# Editing a nanobody against a DUF2513 domain-containing protein

The target is a DUF2513 domain-containing protein from Spirochaetota.

Target sequence: MSIEQHTLDSEFELMLDHLALRSKSPKFDIRDIEQELHHLLVYQGQDWVGRGEIKNAEIQGHVYAYQVFLKRWKDKHPENGTS

Starting nanobody, numbered sequentially along its chain: QVQLQESGGGLVQPGGSLRLSCAASGGTFNSPLASWVRQAPGEGREWVSSISRIGNRKFYADSVKGRFTIARDNVKNTLYLLMDSLKSDDTAVYYCAKHERRSLFDYEIHWGQGTQVTVSS

This is the structural model for those sequences.
């Protein structure tokens, strides 16, 4: 396993755990998660070459965690997940 | 089986400071993520802050950003929450939590017994 793949996997698991716990808070709003993912995707696309491989792996791990979390959340809440 | 023990709570005046500690025993406190949550009377548990195993990622709820600092000491197997500029709204029982993932969508959260923080004049 490369350092890049290890970084991606570690950041993915970390962020997925974070989002899961955050979602149990009474003030949790899935729209905040959607906005954060949108911002992250924009950031990922703006300076892909200049950030280096380790930082790009970290960002990709975060993006993947947001996407997996949102997919799971929408599967559990199909009417709320369409907006 | 890991056991979590919180300490450091107490009565403090508004604007005051406290340091909470959470010691783990009967297992390792080296989960990928460790967290503090709190529960005020009559409310559900509110997430407060989380820290990664190596400490390179720290997360804070908006209500505590700039006032609370999370830290961990992996040698002592201890999680900390440094609380500054305390307000009455911070009054709650504070719990530390350890995440333990069993699969992508299935994980267990281990909780301590809690430590009471009361902010009053």
């Amino acid at each position: 396993m490369s350092i890049e793949q290890h970084t991606l996997d570690s950041e993915f698991e970390l962020m997925l755990d974070h989002l899961a716990l955050r979602s149990k808070s009474p003030k949790f709003d899935i729209r905040d998660i959607e906005q954060e993912l949108h911002h992250l995707l924009v950031y990922q696309g703006q300076d892909w070459v200049g950030r280096g491989e380790i930082k790009n792996a970290e960002i990709q791990g975060h993006v993947y965690a947001y996407q997996v979390f949102l997919k799971r959340w929408k599967d559990k809440h199909p009417e709320n997940g369409t907006s | 089986q890991v056991q979590l023990q919180e300490s450091g709570g107490g009565l403090v005046q508004p604007g005051g400071s406290l340091r909470l500690s959470c010691a783990a025993s009967g297992g390792t406190f080296n989960s990928p993520l460790a967290s503090w949550v709190r529960q005020a009377p009559g409310e559900g548990r509110e997430w407060v802050s989380s820290i990664s195993r190596i400490g390179n990622r720290k997360f804070y709820a908006d209500s505590v950003k700039g006032r609370f600092t999370i830290a961990r000491d992996n040698v002592k197997n201890t999680l900390y929450l440094l609380m500054d500029s305390l307000k009455s709204d911070d009054t709650a029982v504070y719990y530390c939590a350890k995440h333990e993932r069993r699969s992508l969508f299935d994980y267990e959260i281990h909780w301590g017994q809690g430590t009471q923080v009361t902010v009053s004049s």

All structures and binding effects here come from computation, not from experiment.

1. Q: What do I54S, L104I and E108D do to the starting nanobody, our first template?

A: They are predicted to be deleterious. In CDR3, L104 rests against target F12 and L16, while I54 and E108 have no steady partners. Isoleucine branches nearer the backbone and may fit that hydrophobic patch less well, but the variant cannot be placed reliably, so its contacts are unknown.

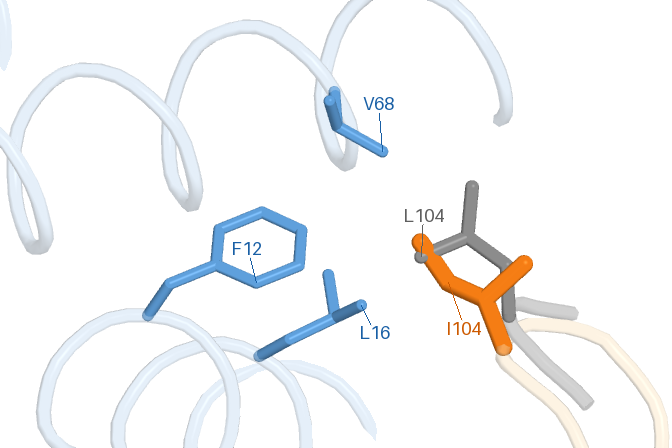
L104I is overlaid on the template's pose near target F12, L16 and V68, with the old side chain gray, the new one orange and target residues blue. Dashes in these pictures mark polar contacts in a single prediction; the text follows the consensus of the predictions, so the two can differ.

2. Q: What about R101Y, F105D and I109W, all in CDR3?

A: This step is predicted to be deleterious. R101 forms a salt bridge with target D17 and hydrogen-bonds to the target's E13 backbone. F105 lies against target V68 and R72, and I109 against target K24. No dependable binding geometry emerges, perhaps because a complementary charge and a hydrophobic contact disappear together.

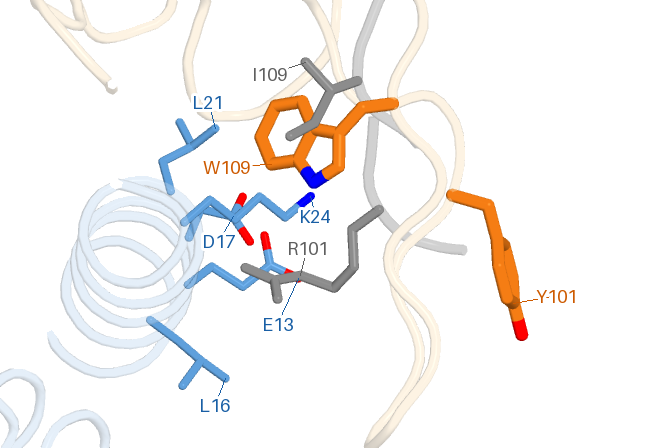
I109W and R101Y appear with target E13, L16, D17, L21 and K24.

3. Q: How do S35T, R57Q, L104I and F105L fare?

A: The set is predicted to be deleterious, and its placement is uncertain. Uncharged glutamine cannot reproduce the salt bridges from R57 in CDR2 to target E11 and E58. Two hydrophobic CDR3 side chains also change shape, as does S35, which grazes target L21, so the cause remains open.

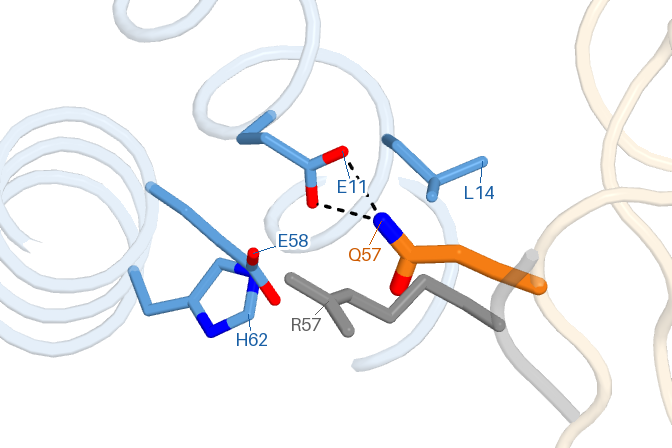
R57Q is shown with target E11, L14, E58 and H62.

4. Q: What follows from R57K, H99I and Y107E?

A: These edits are predicted to be beneficial and enter the template. K57 keeps both salt bridges, and I99 meets target D17 and L21 as histidine does. Position 107 exchanges packing against target A20 for a salt bridge to target R72, while framework E46 loses its bridge to target K27. The new charge pair or a more hydrophobic neighbour for target L21 could explain the gain.

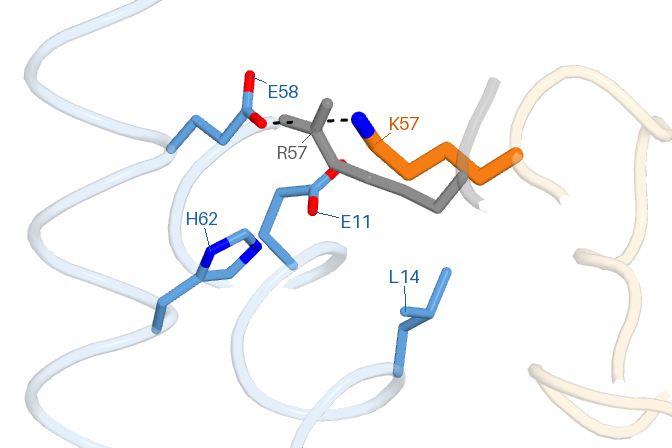
R57K is drawn beside target E11, L14, E58 and H62.

5. Q: What happens with P32R, L33M and F105M?

A: They are predicted to be deleterious. In CDR1, P32 touches target E13 and L14, and L33 nestles against target L14, D17 and H18. Flexible methionines may replace L33 and F105 poorly, though there is no trustworthy complex to confirm this.

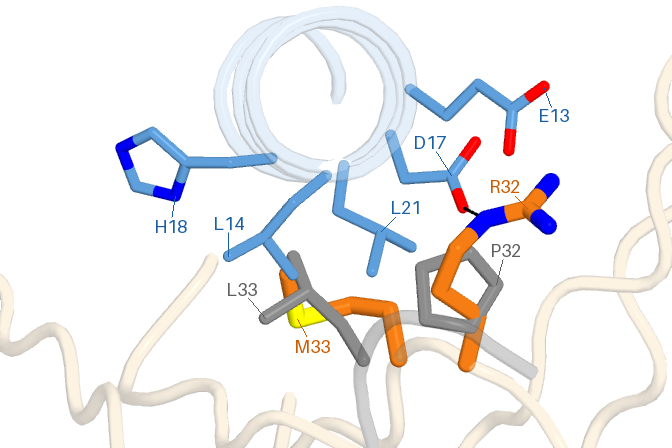
L33M and P32R appear with target E13, L14, D17, H18 and L21.

6. Q: And N30D, K57R, I99H and S103G?

A: The combination is predicted to be deleterious, with no settled binding mode. N30 and S103 lack steady target contacts, whereas the other two edits undo part of step 4. That hints that K57, beside target E11 and E58, or I99, beside target L21, matters.

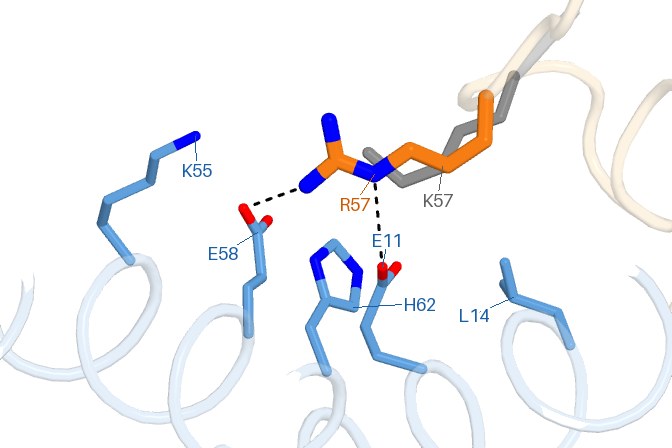
K57R is shown with target E11, L14, K55, E58 and H62.

7. Q: What comes of P32N, S50R, S52I and D106T?

A: This step is predicted to be strongly deleterious. In CDR2, S50 and S52 only brush target L21 and L14, respectively, and D106 skims target R72. Replacing small serines with bulky residues might crowd the interface, but the new contacts cannot be resolved.

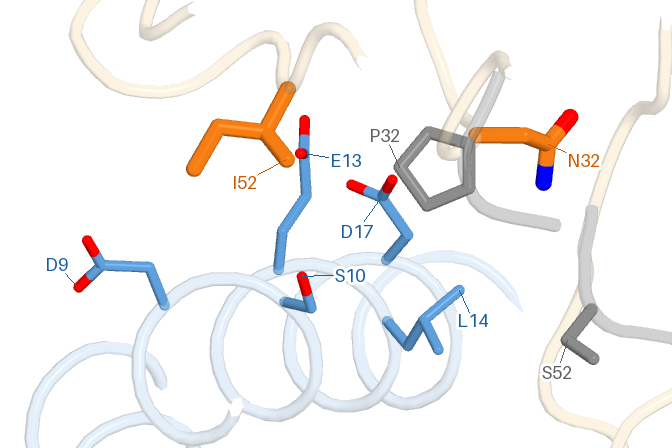
P32N and S52I are drawn with target D9, S10, E13, L14 and D17.

8. Q: How does the template respond to P32R, A34V, N56D and L104D?

A: The change is predicted to be beneficial, so all four edits carry forward. R32 keeps proline's packing and adds salt bridges to target E13 and D17. Position 104 leaves target F12 and V68 to pair with target R72. V34 has no steady partner, and D56 sits near the like-charged target E11. Charge pairing plausibly helps, although P32R also appears in step 5, so it guarantees no gain.

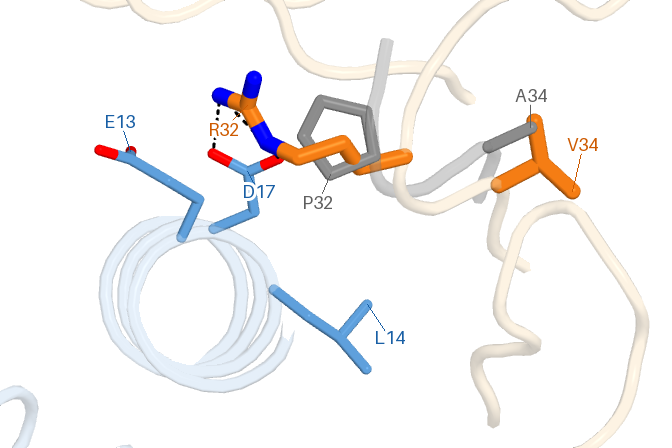
P32R and A34V appear with target E13, L14 and D17.

9. Q: What do R32P, K57R and E107F bring?

A: They are predicted to be strongly deleterious, and the variant finds no convincing position. Proline cannot make R32's salt bridges, nor phenylalanine the one that E107 now makes to target K24. Those losses, the bulkier arginine at 57, or their combination may be responsible.

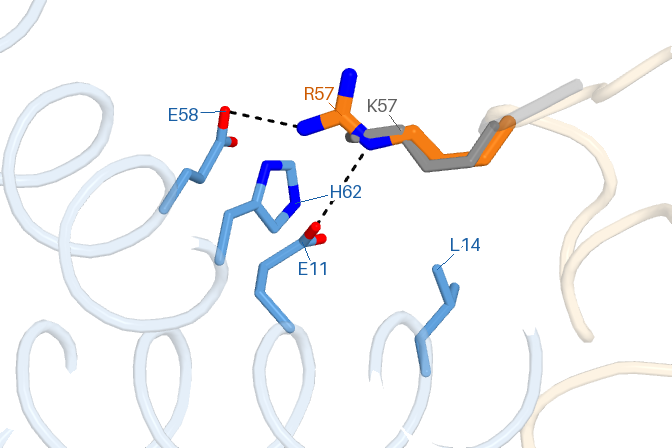
K57R is drawn beside target E11, L14, E58 and H62.

10. Q: Where do S50R, I99T and F105I lead?

A: The result is predicted to be strongly deleterious. In the template, I99 covers target D17, A20 and L21, and F105 leans on target R72 and K76. Smaller replacements may weaken that packing, and R50 may crowd target H18 and L21, but the variant's geometry is unreliable.

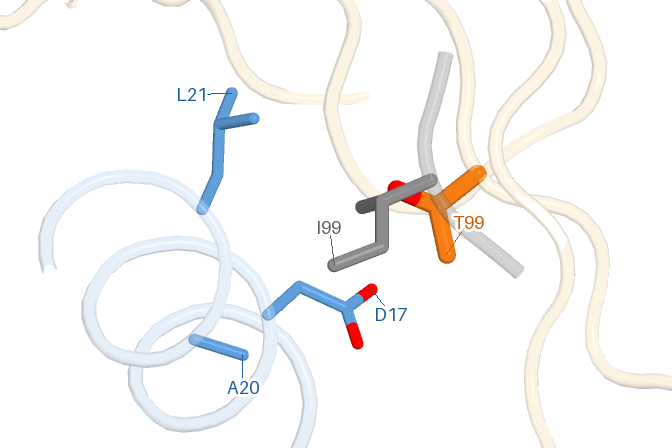
I99T is overlaid on the template's pose near target D17, A20 and L21.

11. Q: What is the effect of N30D, R32P, I99L and D104L?

A: It is predicted to be deleterious. P32 still touches target E13 and L14 but forms no salt bridges, and L104 trades target R72 for F12 and L16. L99 misses target A20, R101 loses its polar links to target E13, and D30 stays unengaged. Several losses may add up.

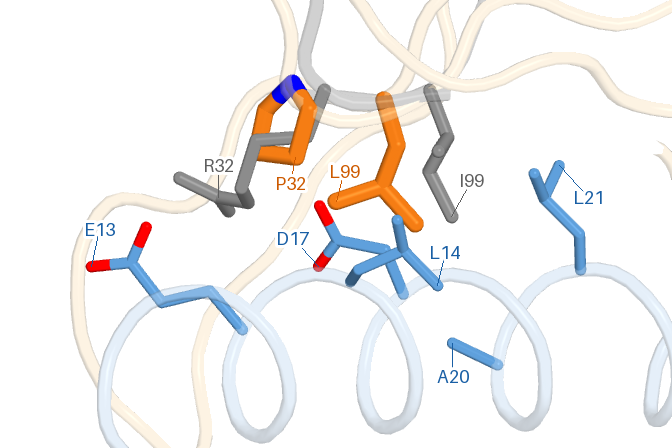
R32P and I99L appear with target E13, L14, D17, A20 and L21.

12. Q: How about S50E, K57R and E107D?

A: Together they are predicted to be strongly deleterious, leaving no credible arrangement to inspect. E50 may force a charge against the hydrophobic target L21, and the shorter D107 may struggle to reach target K24. K57R could also contribute.

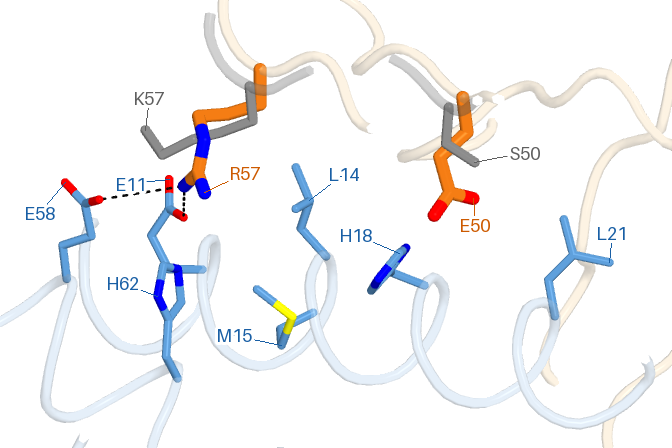
K57R and S50E are shown with target E11, L14, M15, H18, L21, E58 and H62.

13. Q: What results from R32P, D104I and E107Y?

A: This step is predicted to be neutral, and the template stays. All three positions lose their salt bridges, yet P32 fits against target E13, L14 and D17, I104 against target F12 and L16, and Y107 against target A20. Packing can apparently substitute for these charge pairs, so their loss alone is unlikely to explain steps 9 and 11.

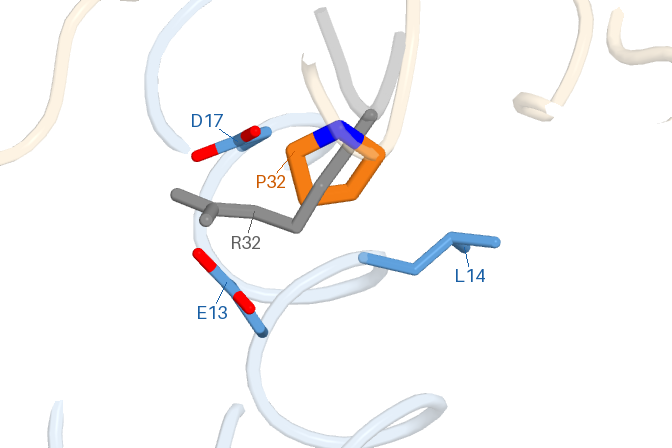
R32P is drawn with target E13, L14 and D17.

14. Q: What do V34L, S103G and E108K do?

A: They are predicted to be beneficial and join the template. None of these positions steadily touches the target, before or after. Framework W47 regains a backbone hydrogen bond with target S25, but the contacts otherwise leave the gain unexplained. An effect on loop shape is possible.

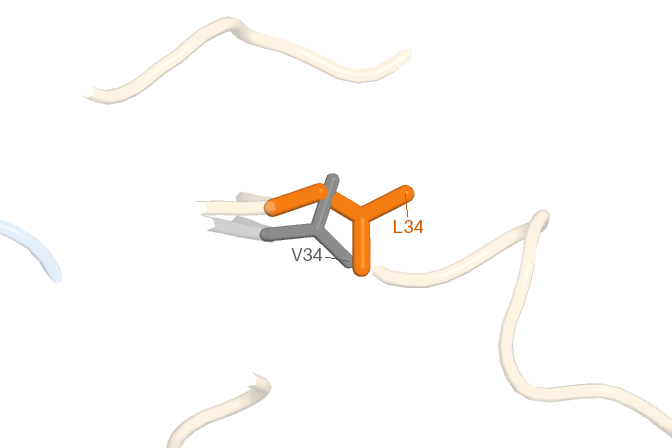
V34L is shown with no target residue near enough to draw.

15. Q: How do F29L, R32I and E100D turn out?

A: They are predicted to be strongly deleterious. I32 retains packing against target E13 and L14 but cannot form the bridge to target D17. R101 loses its polar links to target E13, and I99 parts from target A20. Positions 29 and 100 have no steady target contact either way, but might support the loops.

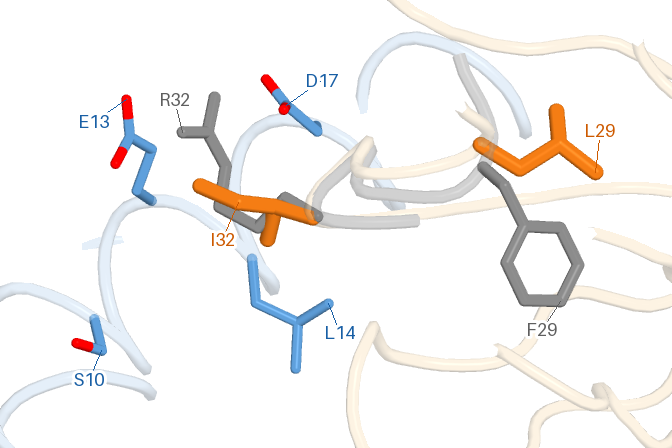
R32I and F29L appear with target S10, E13, L14 and D17.

16. Q: What happens with S50M, R101H and F105W?

A: The trio is predicted to be strongly deleterious, with no well-defined complex. Histidine, shorter and mostly uncharged, probably cannot maintain R101's bridges to target E13 and D17. Extra bulk at 50, near target H18 and L21, or at 105, against target R72 and K76, may add to the cost.

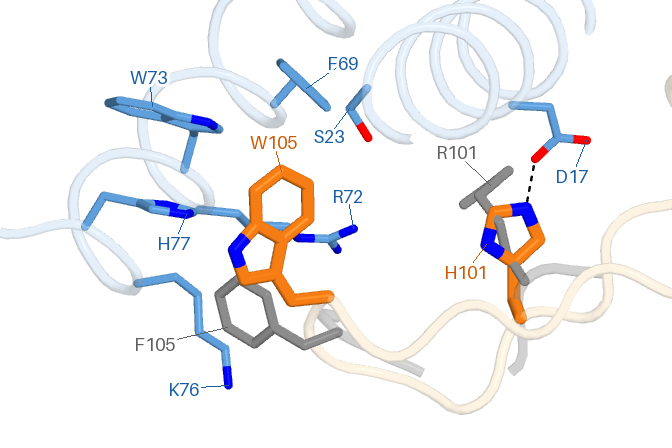
F105W and R101H are shown with target residues including D17, R72, W73 and K76.

The best design comes from step 14 and carries P32R, A34L, N56D, R57K, H99I, S103G, L104D, Y107E and E108K. It is predicted to be far better than the start, with moderate confidence in its interface.

Final sequence: QVQLQESGGGLVQPGGSLRLSCAASGGTFNSRLLSWVRQAPGEGREWVSSISRIGDKKFYADSVKGRFTIARDNVKNTLYLLMDSLKSDDTAVYYCAKIERRGDFDEKIHWGQGTQVTVSS

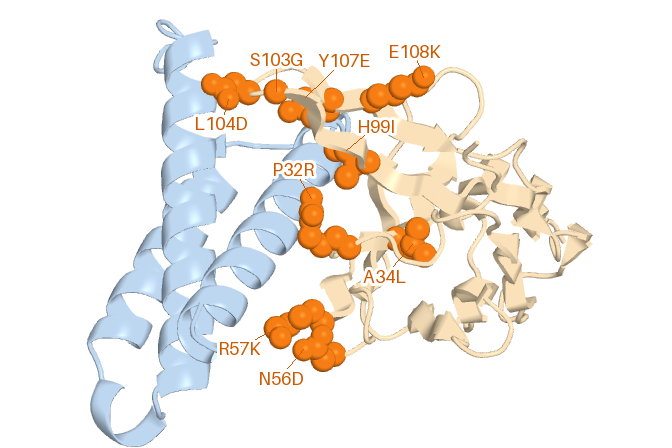
The final complex shows the target in pale blue, the binder in pale orange and side chains that differ from the start as orange spheres.

For this target, the predictions favor hydrophobic packing flanked by complementary charges. Binder L33, W47, F59 and I99 cover the target helix around L14, H18 and L21. Positive K57 suits target E11 and E58, while R101 and R32 suit target E13 and D17. Acidic D104 and E107 meet target R72 and K24, with F105 and I109 packing alongside, although proline, isoleucine and tyrosine at 32, 104 and 107 together serve about as well.

The predictions also favor keeping binder position 50 small, and avoiding replacement of R101 or F105 or a return to arginine at 57. Every variant making such a change fares worse, though always in the company of other edits, so no single cause is established.